# Nanobody design against a bacterial PTS EIIA type-4 domain-containing protein

Target sequence: MEGSVMMRALVITHGDIGEEFVKVAELILGPLEGLEAASNAGHSAEALIELINNWLDREEGPALIMIDDYGGSCATAAQLACGERKDRFILGGVNLAMVLGFLTWRENSEAEVLVQRIVDKGREAIVRLGGS

Starting nanobody, numbered sequentially like the target: QVQLVESGGGLVQAGGSLRLSCAASGSIYNILRMGWYRQAPGKQRELVAVIILKILKIYADSVEGRSTISSDNAKNTVYLQLSSLKPEDTAVYYCNARVRDPSDSGKAEQYWGQGTQVTVSS

In silico complex, binder last:
Amino acid sequence: MEGSVMMRALVITHGDIGEEFVKVAELILGPLEGLEAASNAGHSAEALIELINNWLDREEGPALIMIDDYGGSCATAAQLACGERKDRFILGGVNLAMVLGFLTWRENSEAEVLVQRIVDKGREAIVRLGGS
Amino acid sequence: QVQLVESGGGLVQAGGSLRLSCAASGSIYNILRMGWYRQAPGKQRELVAVIILKILKIYADSVEGRSTISSDNAKNTVYLQLSSLKPEDTAVYYCNARVRDPSDSGKAEQYWGQGTQVTVSS
Repeated sequence: MEGSVMMRALVITHGDIGEEFVKVAELILGPLEGLEAASNAGHSAEALIELINNWLDREEGPALIMIDDYGGSCATAAQLACGERKDRFILGGVNLAMVLGFLTWRENSEAEVLVQRIVDKGREAIVRLGGS
Repeated sequence: QVQLVESGGGLVQAGGSLRLSCAASGSIYNILRMGWYRQAPGKQRELVAVIILKILKIYADSVEGRSTISSDNAKNTVYLQLSSLKPEDTAVYYCNARVRDPSDSGKAEQYWGQGTQVTVSS
């Protein structure tokens, strides 16, 4: 067994939101590894589950699914594909800070620590500007 | 072309503080990311802190809680305040920036400074 396996991530969204996150992340950080995106567009619920399972099966090790809407079909498909495995993580409400944090920290963080750090950064990035 | 000039390095006692600065000059259209990496002897270069899109700050675990990155956007300058310095912080600190290509908004160029030595004595 290899001594460390870096977490991979799949961003699953309505429409091309995930693909645009990847494009912007590449612009900001340079060439990327360990991050892919997929859209629910044109997929039945079963096809989406299969897409996620195929992605998960490509490599062993911890995996992160980031979704746009935790109450929608992407969330349901991710939950069904991931099942009860403890090395598979699902985060809803993906934003750019979460994607950038994942890419920046993935090499040097254990899976559970990494996931919590992404959650914390995503929440910190939501700020109210303006108003009283 | 963009040039990055670091300053503020030097010798400091453990427990002390330093403030590094990095000024960007030249044909600067739009800075996407600017910040600091460091490389200790015999180790790979690692992130210290970056500011992304002038708002989002990301710190390495090793400096979280004892470092602050900030910017003066009018001067295209970023600062790194390091406190509670340890001998393990001894390294060459490099400024890094990614700047949007003015002729192609989907592309960016990366620039590095020449580095400034920080030495923390026990």

All structures and binding outcomes here are computational predictions, not assay results.

## Trial 1: Tyr59Trp/Arg98Ile

The backbone of binder Tyr59 (CDR2) hydrogen-bonds to target Trp105, while binder Arg98 (CDR3) bonds to the backbone of target Leu27 and Ile28. If these changes are made, binding is likely to be poorer, and the starting design stays the running best. No reliable pose emerges, possibly because isoleucine cannot donate arginine's hydrogen bonds.

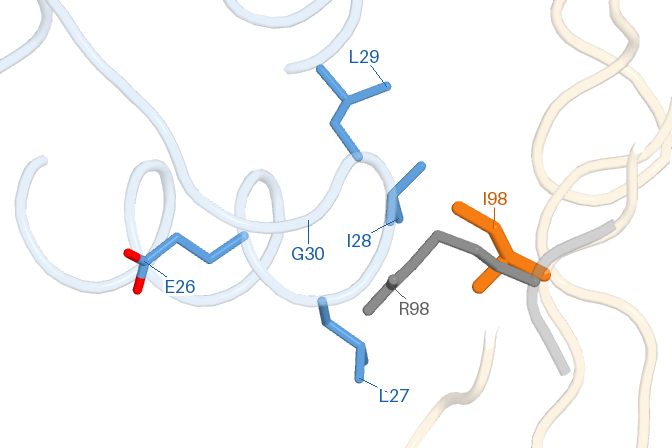
Arg98Ile overlaid on the earlier pose near target Leu27 to Gly30, with the old side chain gray, the new one orange and target residues blue. Dashes in these pictures mark polar contacts in a single prediction; a bond that most other predictions lack is treated as absent in the text.

## Trial 2: Ile58Leu/Gly106Thr

Binder Ile58 (CDR2) rests against target Thr104 and Trp105, and Gly106 (CDR3) grazes target Leu27. For this variant, predicted binding strength grows, making it the running best. Leu58 also reaches target Leu100 and Lys121, and Tyr59 gains a backbone bond to target Arg117. Thr106 stays marginal, so leucine's fit is the likelier cause.

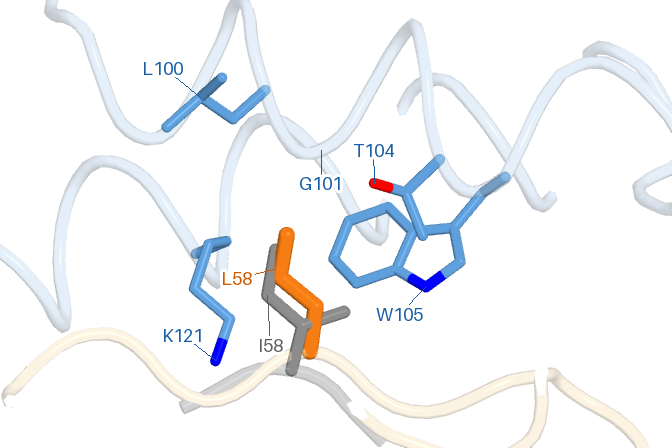
Ile58Leu with target Leu100, Thr104, Trp105 and Lys121.

## Trial 3: Arg33Asp/Leu58Phe

Binder Arg33 (CDR1) hydrogen-bonds to the backbone of target Ile28 and Leu29, and Leu58 lies against the helix carrying target Trp105. Once both changes are in, predicted affinity is much lower, and neither is kept. The pose is uncertain. Aspartate may be repelled by backbone carbonyls, or phenylalanine may be too bulky.

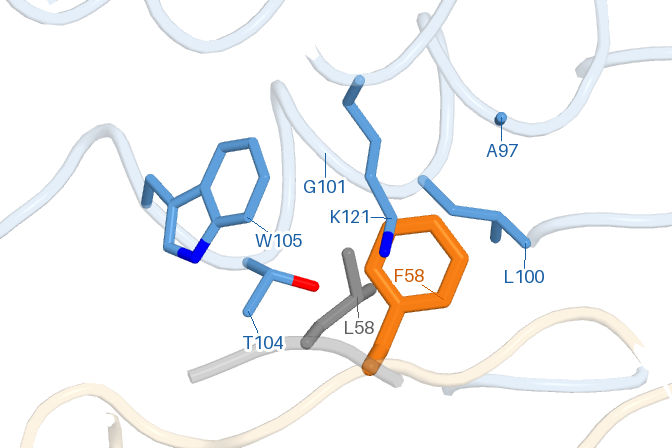
Leu58Phe with target Leu100, Thr104, Trp105 and Lys121.

## Trial 4: Ile31Val/Ile52Leu

Binder Ile31 (CDR1) has no stable contact, while Ile52 (CDR2) touches target Ile28 and Leu100. With these changes, binding is likely to be better, and the variant becomes the running best. Leu52 adds target Leu29, probably fitting this hydrophobic patch more closely, while Val31 stays clear. Arg33 loses its bond to target Ile28, and Leu58 its contact with target Leu100.

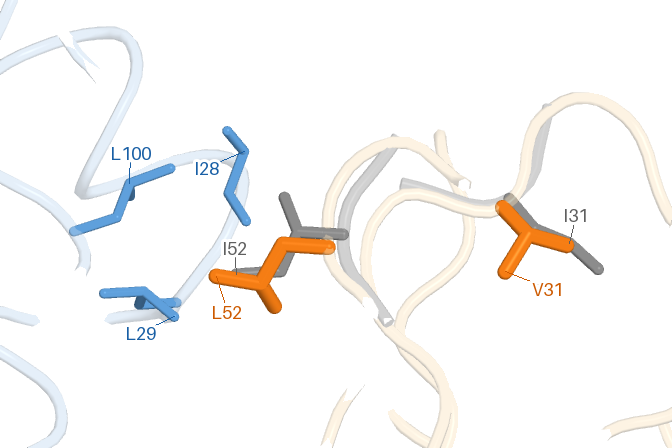
Ile52Leu and Ile31Val with target Ile28, Leu29 and Leu100.

## Trial 5: Lys57Ile/Ser105Pro

Binder Lys57 (CDR2) bonds through its backbone to target Lys121, and Ser105 (CDR3) grazes target Leu27. The variant's modelled binding strength shrinks, so it is dropped. The contacts are unchanged and do not explain this, though proline may constrain CDR3.

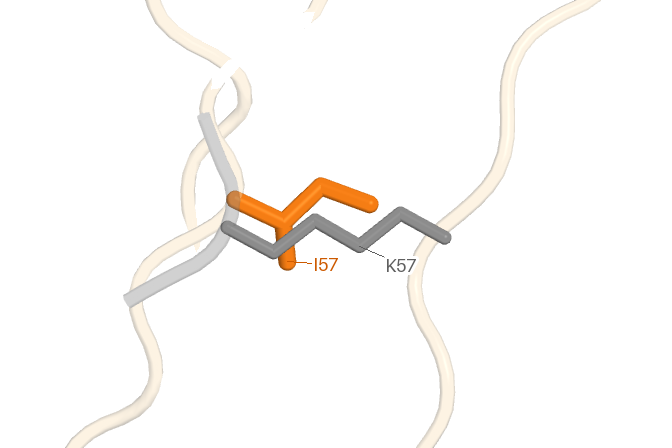
Lys57Ile, with no target residue close enough to draw.

## Trial 6: Ile55Thr/Leu56Ile/Lys57Ile/Leu58Ile

In the binder's CDR2, Ile55 has no stable contact, Leu56 touches target Ala97, Leu100 and Lys121, and Lys57 and Leu58 also meet target Lys121. With all four changed, expected affinity is about the same, and the running best stands. Ile56 keeps only Ala97, Ile58 loses Lys121, and Tyr59 loses its bond to target Arg117. New packing of binder Leu47 against target Thr104 may compensate.

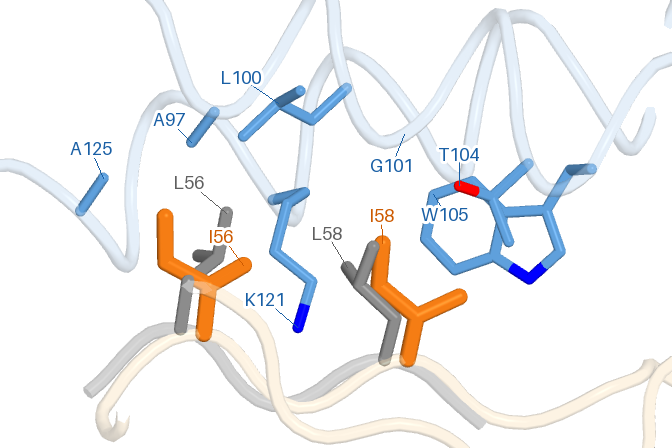
Leu58Ile and Leu56Ile with target Ala97, Leu100, Thr104, Trp105 and Lys121.

## Trial 7: Leu58Gly/Tyr59Trp/Arg98Met

Binder Leu58 and Tyr59 both engage target Trp105, and Arg98 bonds to the backbone of target Leu27. If all three are replaced, binding is likely to be far poorer, so the variant is discarded. Gly58 and Met98 hardly reach the target, and Trp59 bonds to target Asn108 instead. Binder Lys57 and Asp61 lose their links to target Lys121 and Arg117, suggesting that the binder slips without its anchoring side chains.

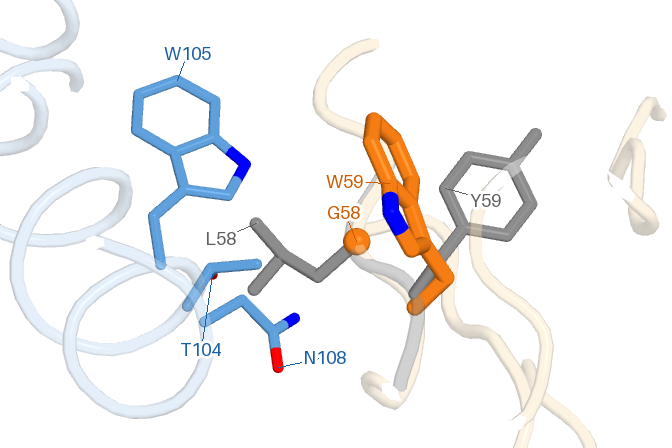
Leu58Gly and Tyr59Trp near target Thr104, Trp105 and Asn108, with the old binder overlaid on the new pose.

## Trial 8: Leu52Phe/Arg98His

Binder Leu52 sits against target Ile28, Leu29 and Leu100, and Arg98 bonds to target Leu27. Predicted binding strength shrinks for this pair, which is not kept. Phe52 retains its partners, but His98 bonds to the backbone of target Ile28 instead, perhaps for lack of reach. Binder Arg33 and Asp61 also lose hydrogen bonds.

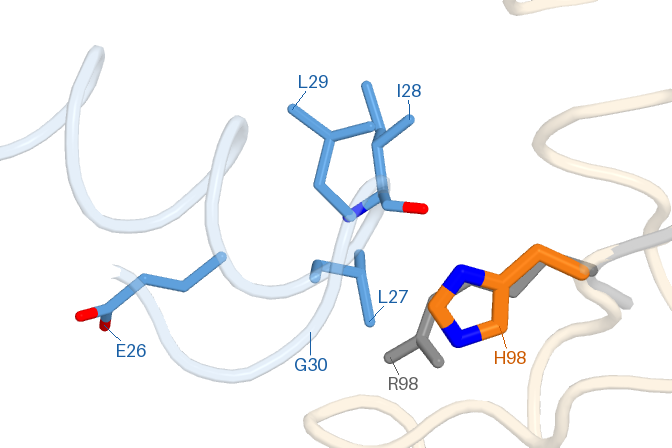
Arg98His with target Glu26 to Gly30.

## Trial 9: Leu32Val/Arg98Met/Ser105Tyr/Ala108Gln

Binder Leu32 (CDR1) touches target Leu27 and Ile28, Arg98 bonds to that Leu27, and Ser105 and Ala108 skim it. Once these changes are in, computed affinity is much lower, and the running best stands. No dependable pose forms. Reduced packing and the loss of arginine's hydrogen bond are plausible causes.

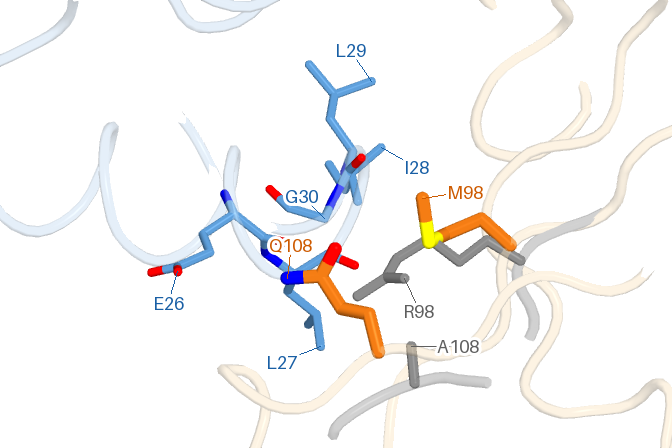
Arg98Met and Ala108Gln overlaid on the earlier pose near target Glu26 to Gly30.

## Trial 10: Leu32Thr/Arg33Met/Leu56Gln/Tyr59Asn

Binder Leu32 and Leu56 make hydrophobic contacts, Arg33 bonds to target Leu29, and Tyr59 bonds to target Trp105 and Arg117. If these changes are made, binding is likely to be far poorer, and all are dropped. The pose is unreliable, perhaps because polar side chains now face nonpolar surfaces.

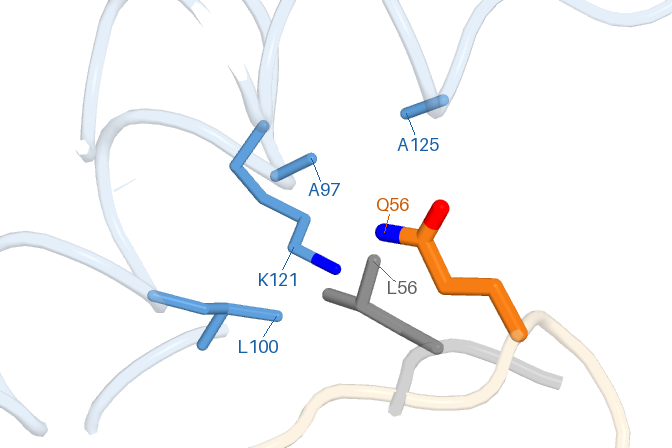
Leu56Gln overlaid on the earlier pose near target Ala97, Leu100 and Lys121.

## Trial 11: Leu56Ile/Ser105Gly

Binder Leu56 touches target Ala97, Leu100 and Lys121, while Ser105 is peripheral. The variant's predicted binding strength persists, and the running best stands. Ile56 touches only Ala97 and Gly105 stays peripheral, so leucine's extra contacts seem dispensable.

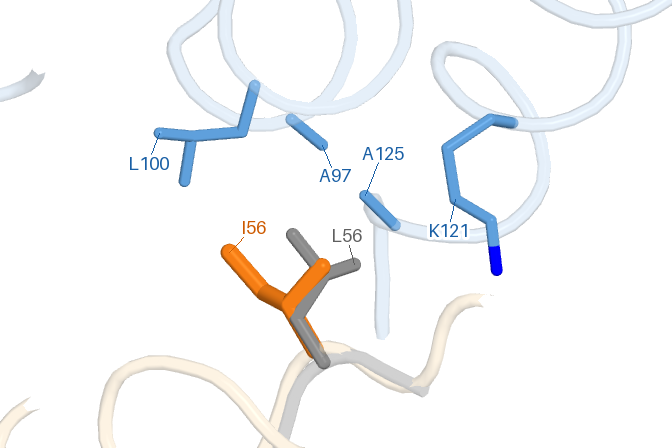
Leu56Ile with target Ala97, Leu100 and Lys121.

## Trial 12: Arg33Lys/Met34Leu/Leu56Ile/Glu109Tyr

Binder Arg33 bonds to the backbone of target Leu29, Leu56 lies by target Ala97, and Met34 and Glu109 have no stable contacts. With these changes in place, predicted affinity is higher, giving a new running best. Lys33 gives up the hydrogen bond, Ile56 keeps only Ala97, and binder Leu47 meets target Thr104. These contacts do not readily explain the gain.

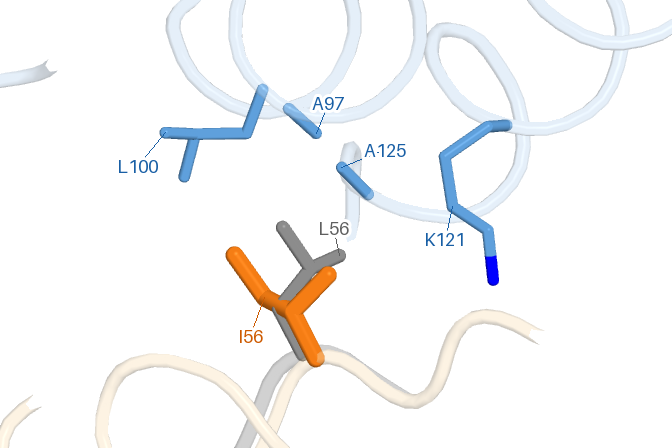
Leu56Ile with target Ala97, Leu100, Lys121 and Ala125.

## Trial 13: Val50Lys/Leu53Ile/Lys107Glu

Binder Val50 has no stable contact, Leu53 touches target Ile28, and Lys107 brushes target Leu27. If all three change, binding is likely to be poorer, so none is kept. Ile53 and Glu107 keep their partners. Lys50 hydrogen-bonds to target Thr104, which loses binder Leu47, and burying a charge there may cost more than the bond returns.

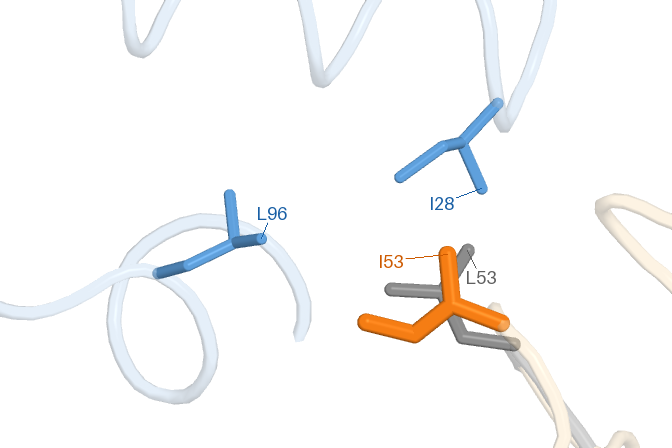
Leu53Ile with target Ile28 and Leu96.

## Trial 14: Tyr29Asp/Lys57Ile

Binder Tyr29 (CDR1) makes no lasting contact, and Lys57 bonds to target Lys121. Modelled binding strength persists, leaving the running best in place. Asp29 stays clear and Ile57 keeps the bond, as expected for a backbone interaction.

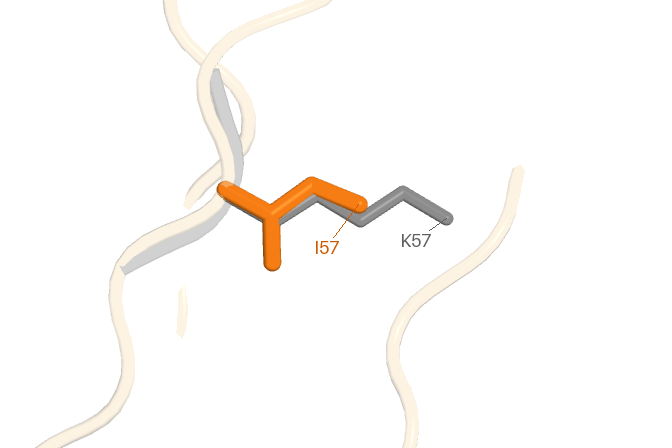
Lys57Ile, with no target residue near enough to show.

## Trial 15: Leu52Phe/Tyr59Glu/Arg98Leu

Binder Leu52 fills the patch by target Leu100, Tyr59 bonds to target Trp105 and Arg117, and Arg98 bonds to target Leu27 and Ile28. Once these are replaced, expected affinity is much lower, and the variant is dropped. Phe52 and Glu59 keep their partners, but Leu98 merely touches target Ile28. Its missing hydrogen bonds are the likeliest cause, though Phe52 may contribute.

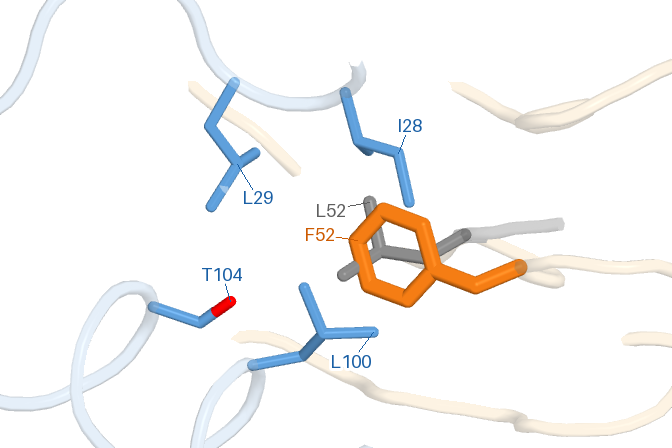
Leu52Phe with target Ile28, Leu29, Leu100 and Thr104.

## Trial 16: Tyr59Ser/Arg98Asn/Arg100Tyr

Binder Tyr59 bonds to target Trp105 and Arg117, Arg98 spans target Leu27 to Gly30, and Arg100 grazes target Leu27. With these changes, binding is likely to be far poorer, and the running best stands. Ser59 and Tyr100 preserve the old contacts, while Asn98 bonds only to target Ile28. Polarity at position 98 seems insufficient without arginine's length or charge.

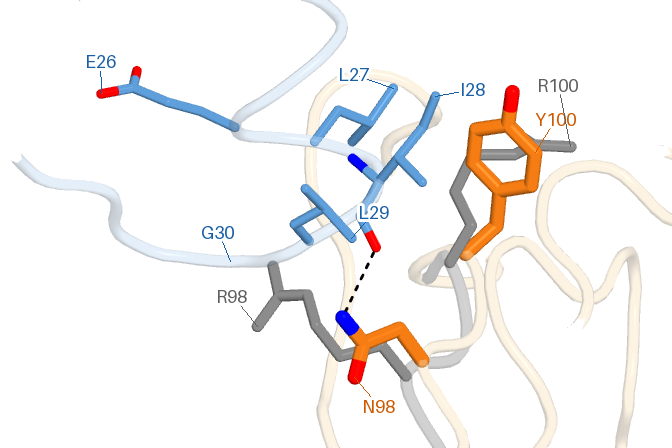
Arg98Asn and Arg100Tyr with target Glu26 to Gly30.

## Trial 17: Leu52Phe/Ile56Pro/Arg98Gln/Arg100Tyr

Binder Leu52, Arg98 and, faintly, Arg100 meet the stretch from target Leu27 to Gly30, while Ile56 touches target Ala97. Predicted binding strength shrinks sharply, and the variant is discarded. No credible pose results. Losing Arg98 may again matter, and proline may distort CDR2.

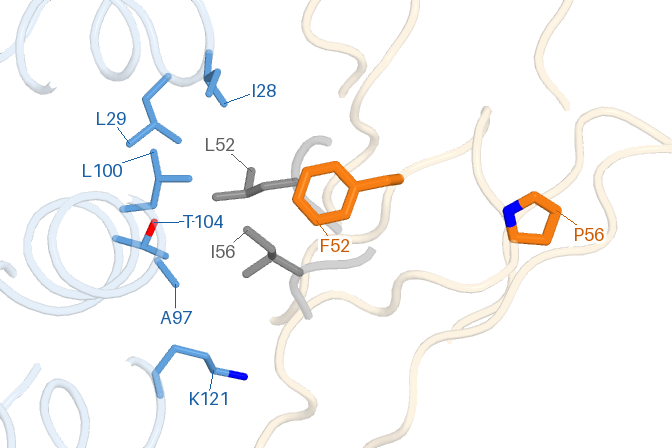
Leu52Phe and Ile56Pro overlaid on the earlier pose near target Ile28, Leu29, Ala97 and Leu100.

## Trial 18: Ile28Leu/Lys57Ile/Tyr59Asp

Binder Ile28 has no stable contact. The backbone of Lys57 bonds to target Lys121, and that of Tyr59 to target Trp105 and Arg117. Once these changes are in, predicted affinity is higher, and the variant becomes the running best. Leu28 stays clear, the backbone bonds survive, and Asp59 adds a salt bridge to target Arg117. That charge pair probably drives the gain, though it is not tried alone.

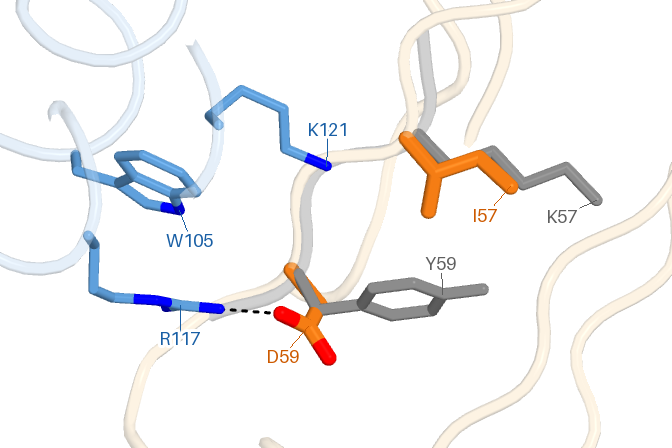
Tyr59Asp and Lys57Ile with target Trp105, Arg117 and Lys121.

## Final design

The best design overall carries the changes from trials 2, 4, 12 and 18. It is predicted to bind far better than the start, with a confidently modelled interface.

Final sequence: QVQLVESGGGLVQAGGSLRLSCAASGSLYNVLKLGWYRQAPGKQRELVAVILLKIIILDADSVEGRSTISSDNAKNTVYLQLSSLKPEDTAVYYCNARVRDPSDSTKAYQYWGQGTQVTVSS

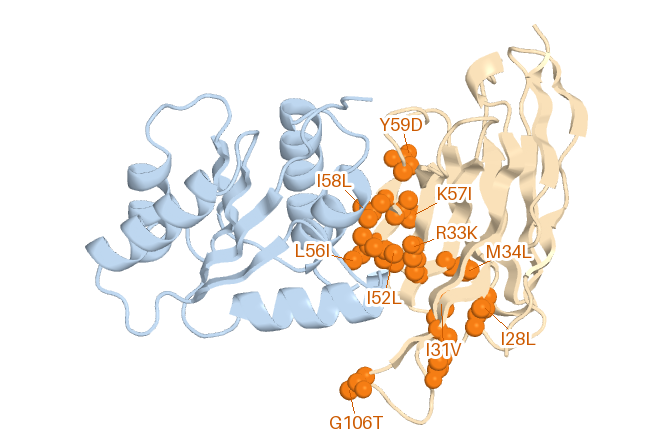
The final complex, with the target pale blue, the binder pale orange and side chains that differ from the start as orange spheres.

## What the target wants

The predictions favor aliphatic side chains against the target's hydrophobic helical surfaces. Binder Leu32, Leu52 and Leu53 gather around target Ile28, Leu58 lies against target Thr104 and Trp105, and leucine or isoleucine at 56 covers target Ala97.

They also favor a polar anchor on each side. Binder Arg98 hydrogen-bonds to the backbone of target Leu27, and every variant replacing it fares worse, although always alongside other changes. Across the interface, binder Asp59, Asp61 and Glu64 form salt bridges with target Arg117. Binder positions 57 and 59 also bond through their backbones, which several side chains allow.

Besides replacing Arg98, the changes to avoid appear to be phenylalanine at binder positions 52 or 58, glycine at 58, polar residues at 32 or 56, lysine at 50, aspartate at 33, and proline at 56 or 105. Each appears only in combination, so its individual predicted cost is uncertain.